# Mutating a nanobody against a plasmid stabilization protein

The target is a plasmid stabilization protein from Planctomycetota, possibly a single domain of it: MTYTVVWKPAAEDELARMWTDAADRAAVTAAANDIDRLLGSSPHDQGESRSGAVRVMFLHPLGVFFHTEDEDRIVSVLRVWRVT

The binder starts as this nanobody, numbered sequentially along its chain: QVQLQESGGGLVQAGGSLRLSCAASGRTSSITRMGWFRQAPGKEREFVAAISVLFGFTNYADSVKGRFTISRDNAKNTVYLQMNSLKPEDTAVYYCAARALGDPEDYYRYWGQGTQVTVSS

All structures here are models of binder and target together, and all outcomes are predictions from them, not measurements.

## Step 1: L101→I

Q: The binder's L101, in CDR3, rests against D13 and R17 on a target helix. How does isoleucine compare?

A: It is expected to enhance affinity, and the mutant becomes the baseline. I101 touches D13, though not R17 in this model. The contacts do not explain the gain; earlier branching may steady the loop.

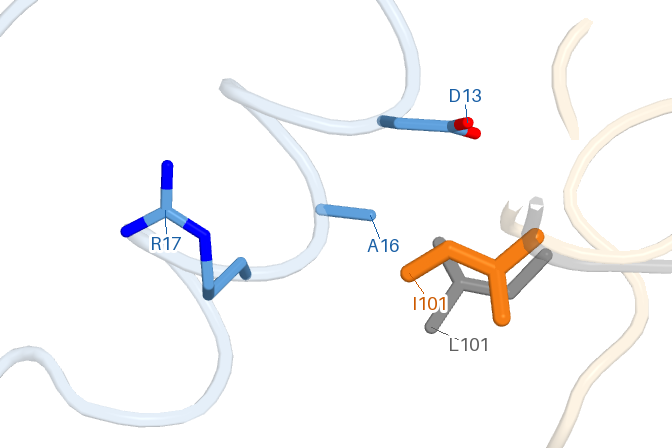
L101→I near target D13, A16 and R17, with the old side chain gray, the new one orange and target residues blue. These views use one predicted model apiece and draw its polar contacts as dashes; a bond that most other predictions lack is treated as absent in the text.

## Step 2: N59→L

Q: In CDR2, N59 hydrogen-bonds to the backbone of the target's strand residue V5. What happens with leucine, which cannot make that bond?

A: Predicted binding is improved, so L59 joins I101 in the baseline. It only grazes target T4 and V6, but the binder's T32 and R99 both gain contact with target E12, R99 through a salt bridge. The benefit may therefore be indirect.

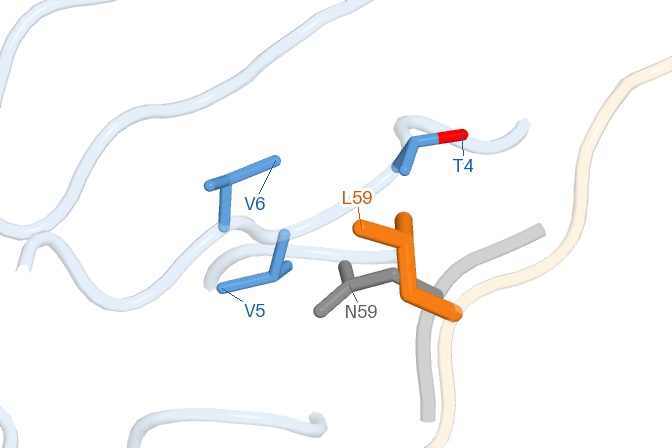
N59→L beside target T4, V5 and V6.

## Step 3: G102→W

Q: G102 in CDR3 hydrogen-bonds through its backbone to target D13. What does adding a tryptophan side chain do?

A: It is predicted to diminish binding sharply, and glycine stays. The backbone bond survives, but binder T32 and R33 lose their packing against target E12, and binder F55 leaves target A32. The bulk probably shifts the nanobody's seating.

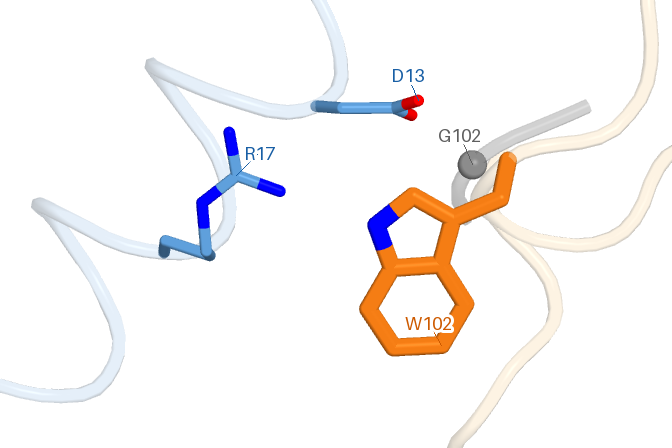
G102→W with target D13 and R17.

## Step 4: R99→K

Q: CDR3's R99 lies against target P9 and forms salt bridges with E12 and D13. Can lysine do the same job?

A: The swap is expected to hurt and is dropped. K99 holds no lasting contact with the target. Charge alone seems insufficient: arginine's longer reach and broad guanidinium group probably let it span the neighboring acids.

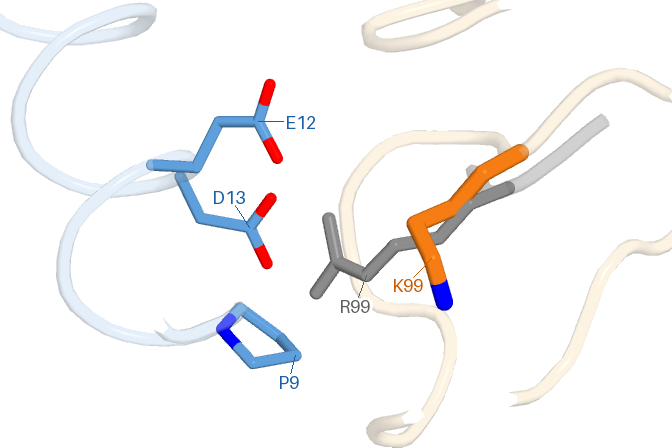
R99→K facing target P9, E12 and D13.

## Step 5: F55→I

Q: F55 in CDR2 nestles among the target's helical residues L15, W19, T29 and A32. How does isoleucine fare there?

A: Predicted binding is reduced, so F55 remains. I55 keeps target L15 but otherwise moves to W7 and D36. Nearby, binder S52 and F57 gain target E12 and L54 gains L15, while binder T32 loses E12 and F57 loses A32 and N33. The smaller side chain apparently cannot fill the ring's place, and the loop rearranges.

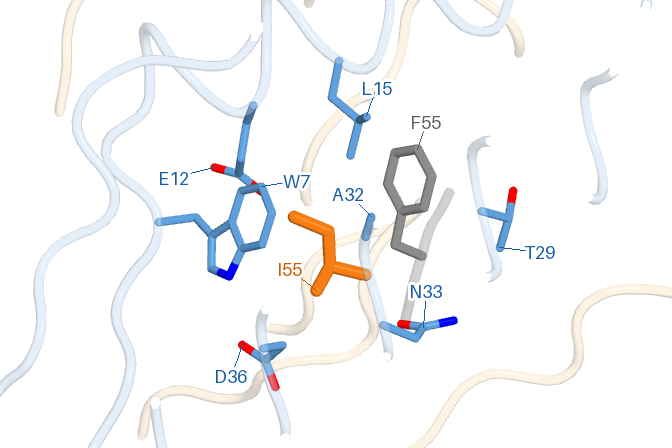
F55→I among target W7, E12, L15, T29, A32, N33 and D36.

## Step 6: I101→E

Q: In the current baseline, I101 touches both D13 and R17 of the target. What follows from putting glutamate here?

A: The mutation is expected to reduce affinity and is not kept. E101 gains a salt bridge to R17 but still lies against D13. Repulsion from that aspartate, plus the cost of shedding water, may outweigh the new pairing.

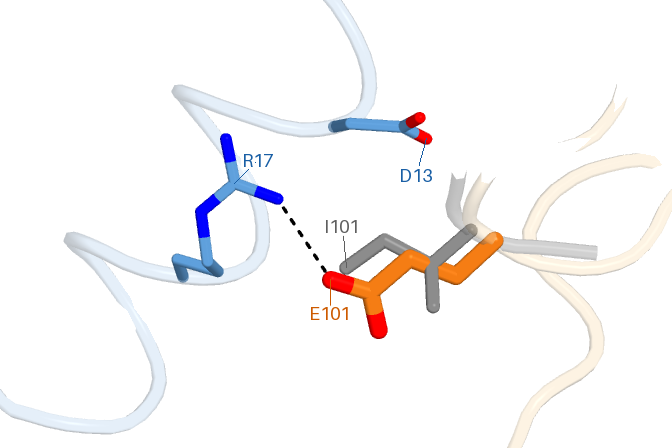
I101→E next to target D13 and R17.

## Step 7: E105→K

Q: E105 in CDR3 touches target K8 and P9, making a salt bridge with the loop residue K8. What if its charge is reversed?

A: Predicted binding is greatly reduced, and the baseline stands. The modeling finds no reliable arrangement for this complex, so its contacts are unknown. Repulsion between lysines, in place of an attraction, is a plausible cause.

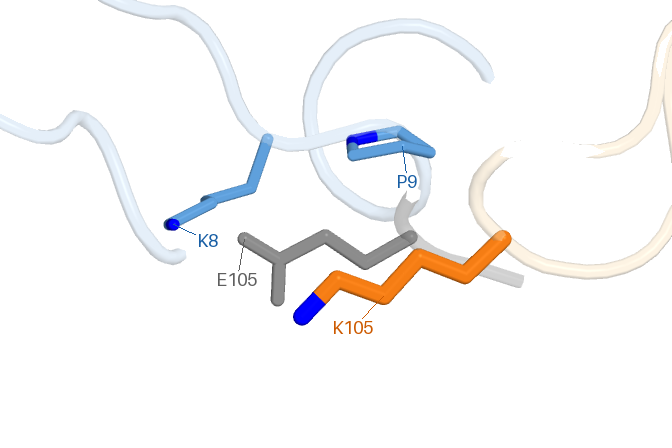
E105→K near target K8 and P9.

## Step 8: F57→W

Q: CDR2's F57 sits against the target's strand residue W7 and helical residues L15, A32, N33 and D36. How does a larger ring do?

A: Tryptophan is expected to hurt badly and is set aside. W57 keeps most of that packing and hydrogen-bonds to N33, yet binder R33 loses its packing against target E12. The larger ring may nudge the binder out of position.

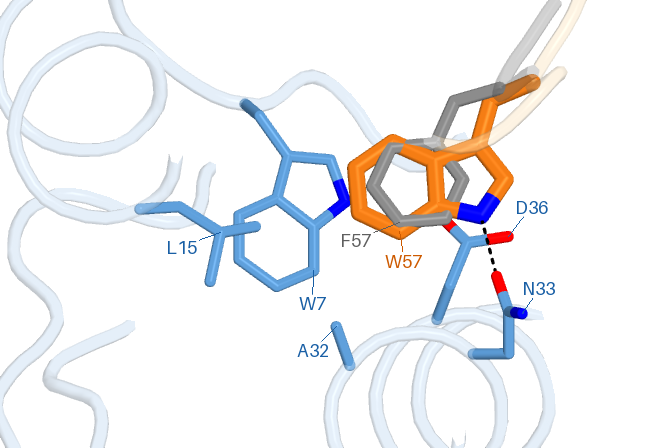
F57→W amid target W7, L15, A32, N33 and D36.

## Step 9: E105→W

Q: Could tryptophan's broad face substitute for the binder's E105, which pairs with target K8 and touches P9?

A: A steep fall in affinity is predicted, so glutamate stays. The binder's placement is too uncertain to read contacts from. Losing the negative charge is a likely cause, and bulk may add to it.

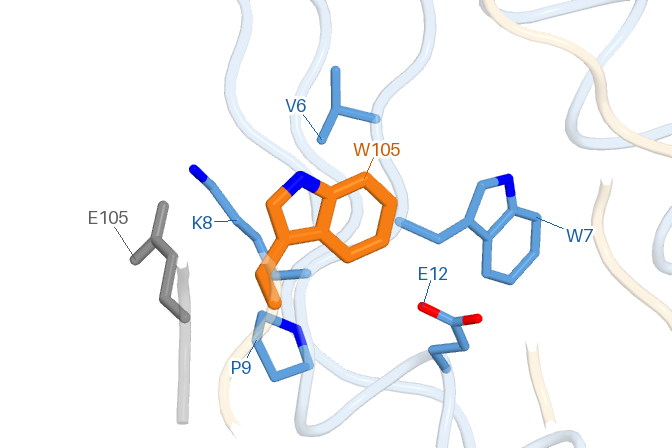
E105→W with target V6, W7, K8, P9 and E12.

## Step 10: E105→M

Q: Methionine is close to glutamate in size, but neutral. What happens when it takes the binder's E105 spot against target K8 and P9?

A: This too is predicted to diminish binding greatly and is discarded. M105 still touches K8 and P9, without the salt bridge. Together, the substitutions here suggest that the negative charge is what matters.

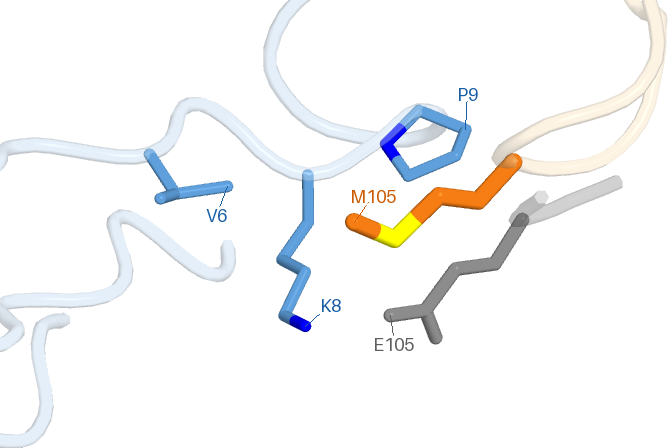
E105→M alongside target V6, K8 and P9.

## Step 11: F55→W

Q: The binder's F55 contacts target L15, W19, T29 and A32. What is the effect of tryptophan?

A: It is expected to reduce affinity severely, and F55 is retained. No trustworthy model of the complex emerges. Since isoleucine also falls short, the site seems to suit phenylalanine's particular size and shape.

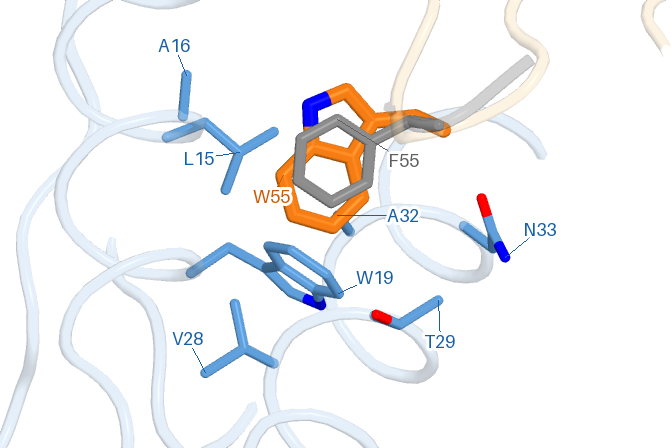
F55→W near target L15, A16, W19, V28, T29, A32 and N33.

## Step 12: F57→L

Q: What if leucine replaces the binder's F57 against target W7, L15, A32, N33 and D36?

A: Predicted binding is essentially unchanged, and the baseline keeps F57. L57 holds W7, N33 and D36, while binder F55 trades its contact with A32 for a backbone hydrogen bond to target N33. An aromatic ring seems optional here.

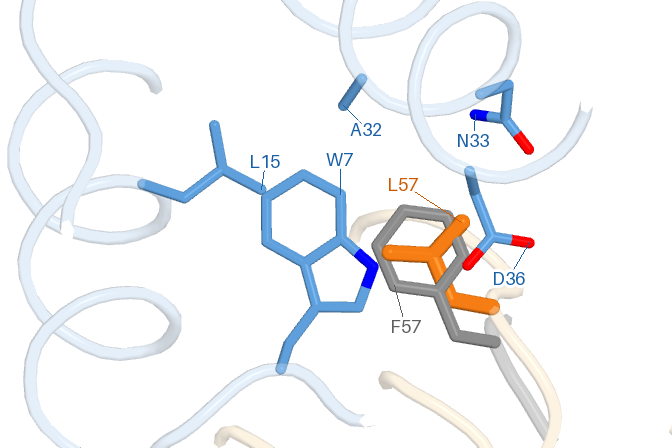
F57→L facing target W7, L15, A32, N33 and D36.

## Step 13: L54→V

Q: L54 in CDR2 leans on the target's helical A16 and W19. How does valine, one carbon shorter, compare?

A: It is expected to hurt considerably, so leucine stays. V54 touches W19 but no longer A16. Leucine's length is probably needed to cover this nonpolar patch.

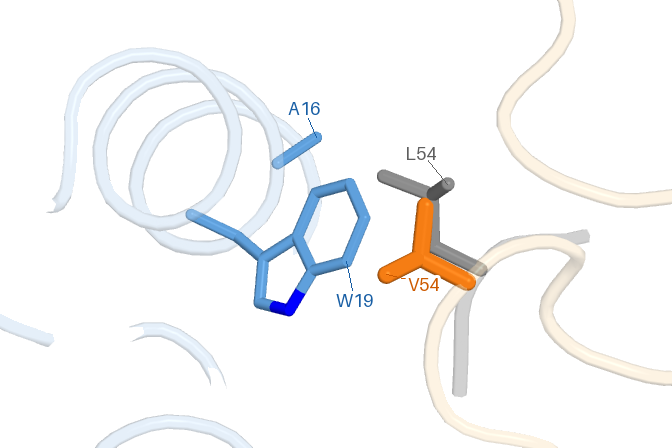
L54→V against target A16 and W19.

## Step 14: F57→Y

Q: Tyrosine adds a hydroxyl to the binder's F57, which contacts target W7, L15, A32, N33 and D36. What does that change?

A: Predicted binding is much reduced, and the mutation is dropped. Y57 merely brushes target W7 and E12. Binder L54 gains target L15, but binder T32 loses E12 and F55 loses W19. Given the tryptophan and leucine results, the site probably disfavors anything larger or more polar than phenylalanine.

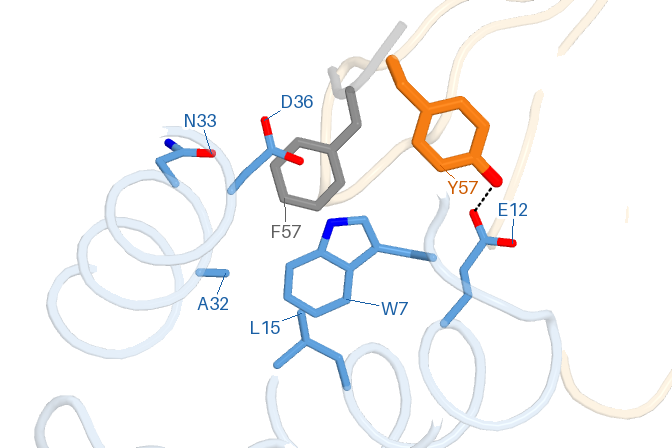
F57→Y with target W7, E12, L15, A32, N33 and D36.

## Step 15: T32→V

Q: The binder's T32, in CDR1, touches target E12. What comes of exchanging its hydroxyl for a methyl group?

A: Valine is predicted to boost binding and enters the baseline beside L59 and I101. V32 touches the same E12, so the contacts offer no explanation. A nonpolar side chain may sit more easily against the glutamate's carbon stem.

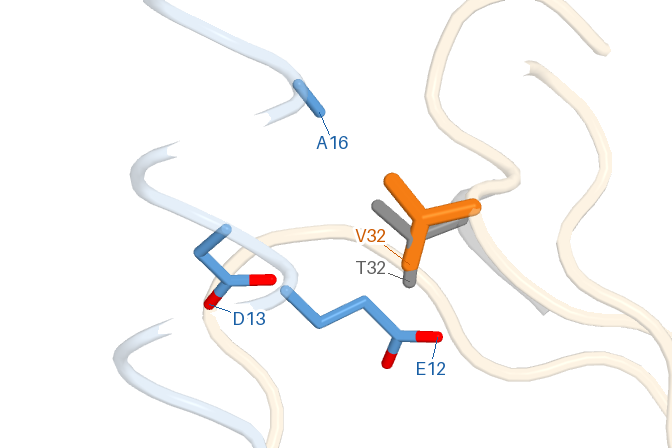
T32→V near target E12, D13 and A16.

## Step 16: I101→P

Q: The binder's I101 lies against target D13 and R17. How does proline behave in its place?

A: Affinity is expected to stay about the same, and I101 is kept. P101 only skims D13, while binder E105 gains packing against target K8. Loop shape may matter more here than direct contact, with proline and isoleucine both restricting the backbone.

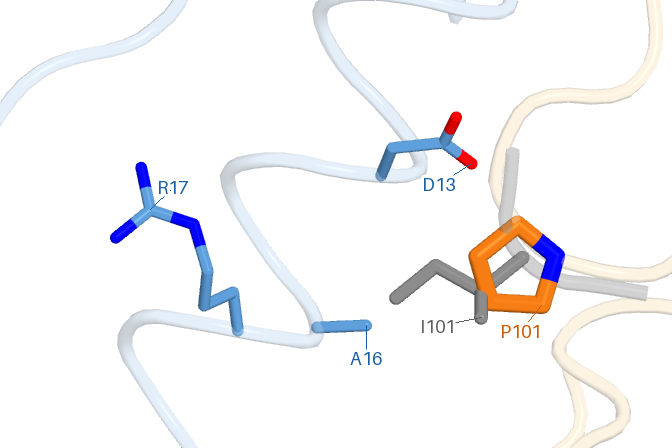
I101→P beside target D13, A16 and R17.

## Step 17: R33→I

Q: The binder's R33, in CDR1, presses against target E12 and forms a salt bridge with it. What does isoleucine do here?

A: It is expected to reduce affinity drastically, so arginine remains. I33 still touches E12 but cannot pair with its charge, and binder V32 and R99 lose their hold on E12 as well. R33 appears to anchor the whole cluster.

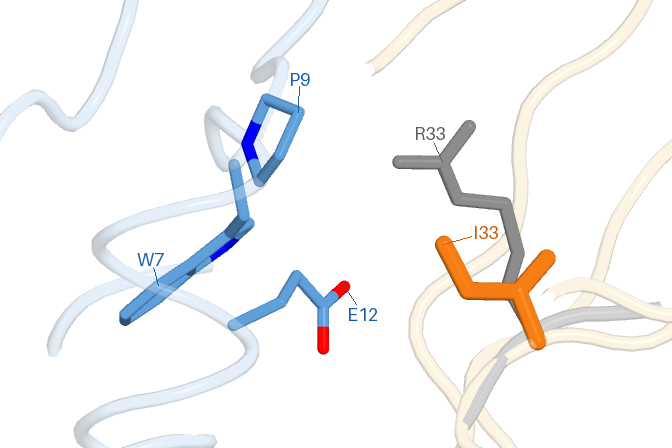
R33→I with target W7, P9 and E12.

## The final design

The best design carries T32→V, N59→L and L101→I. Its interface is modeled with confidence, and its predicted binding is much improved over the start.

Its sequence is: QVQLQESGGGLVQAGGSLRLSCAASGRTSSIVRMGWFRQAPGKEREFVAAISVLFGFTLYADSVKGRFTISRDNAKNTVYLQMNSLKPEDTAVYYCAARAIGDPEDYYRYWGQGTQVTVSS

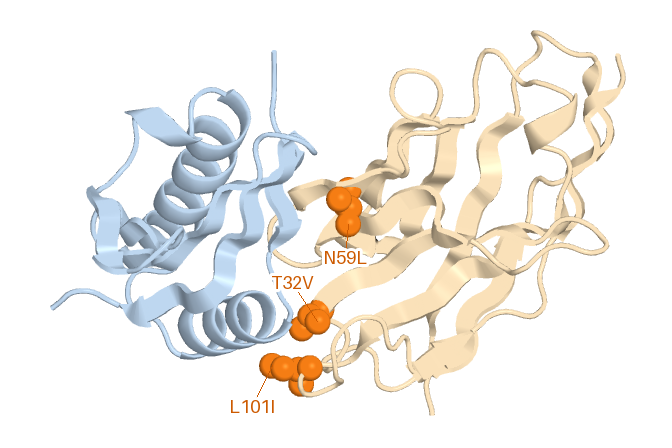
The whole final complex, with the target pale blue, the binder pale orange and the mutated side chains as orange spheres.

## What this target wants from a binder

The predictions favor matched charges at one part of the site: binder R33 against target E12, R99 across E12 and D13, and E105 against K8. They also favor keeping glycine at binder position 102, whose backbone bonds to target D13.

Next to this, they favor closely fitted hydrophobic side chains in CDR2: leucine at 54 for target A16 and W19, phenylalanine at 55 for L15, W19, T29 and A32, and phenylalanine or leucine at 57 near W7. The predicted gains come from modest nonpolar residues around these anchors: valine at 32, leucine at 59 and isoleucine at 101, where proline does about as well.

They argue against removing the charge at binder 33 or 105, lysine at 99, glutamate at 101, shorter side chains at 54 or 55, tyrosine at 57, and tryptophan at 55, 57, 102 or 105. A new salt bridge or hydrogen bond does not by itself improve predicted binding, so each mutation is best judged across the whole interface.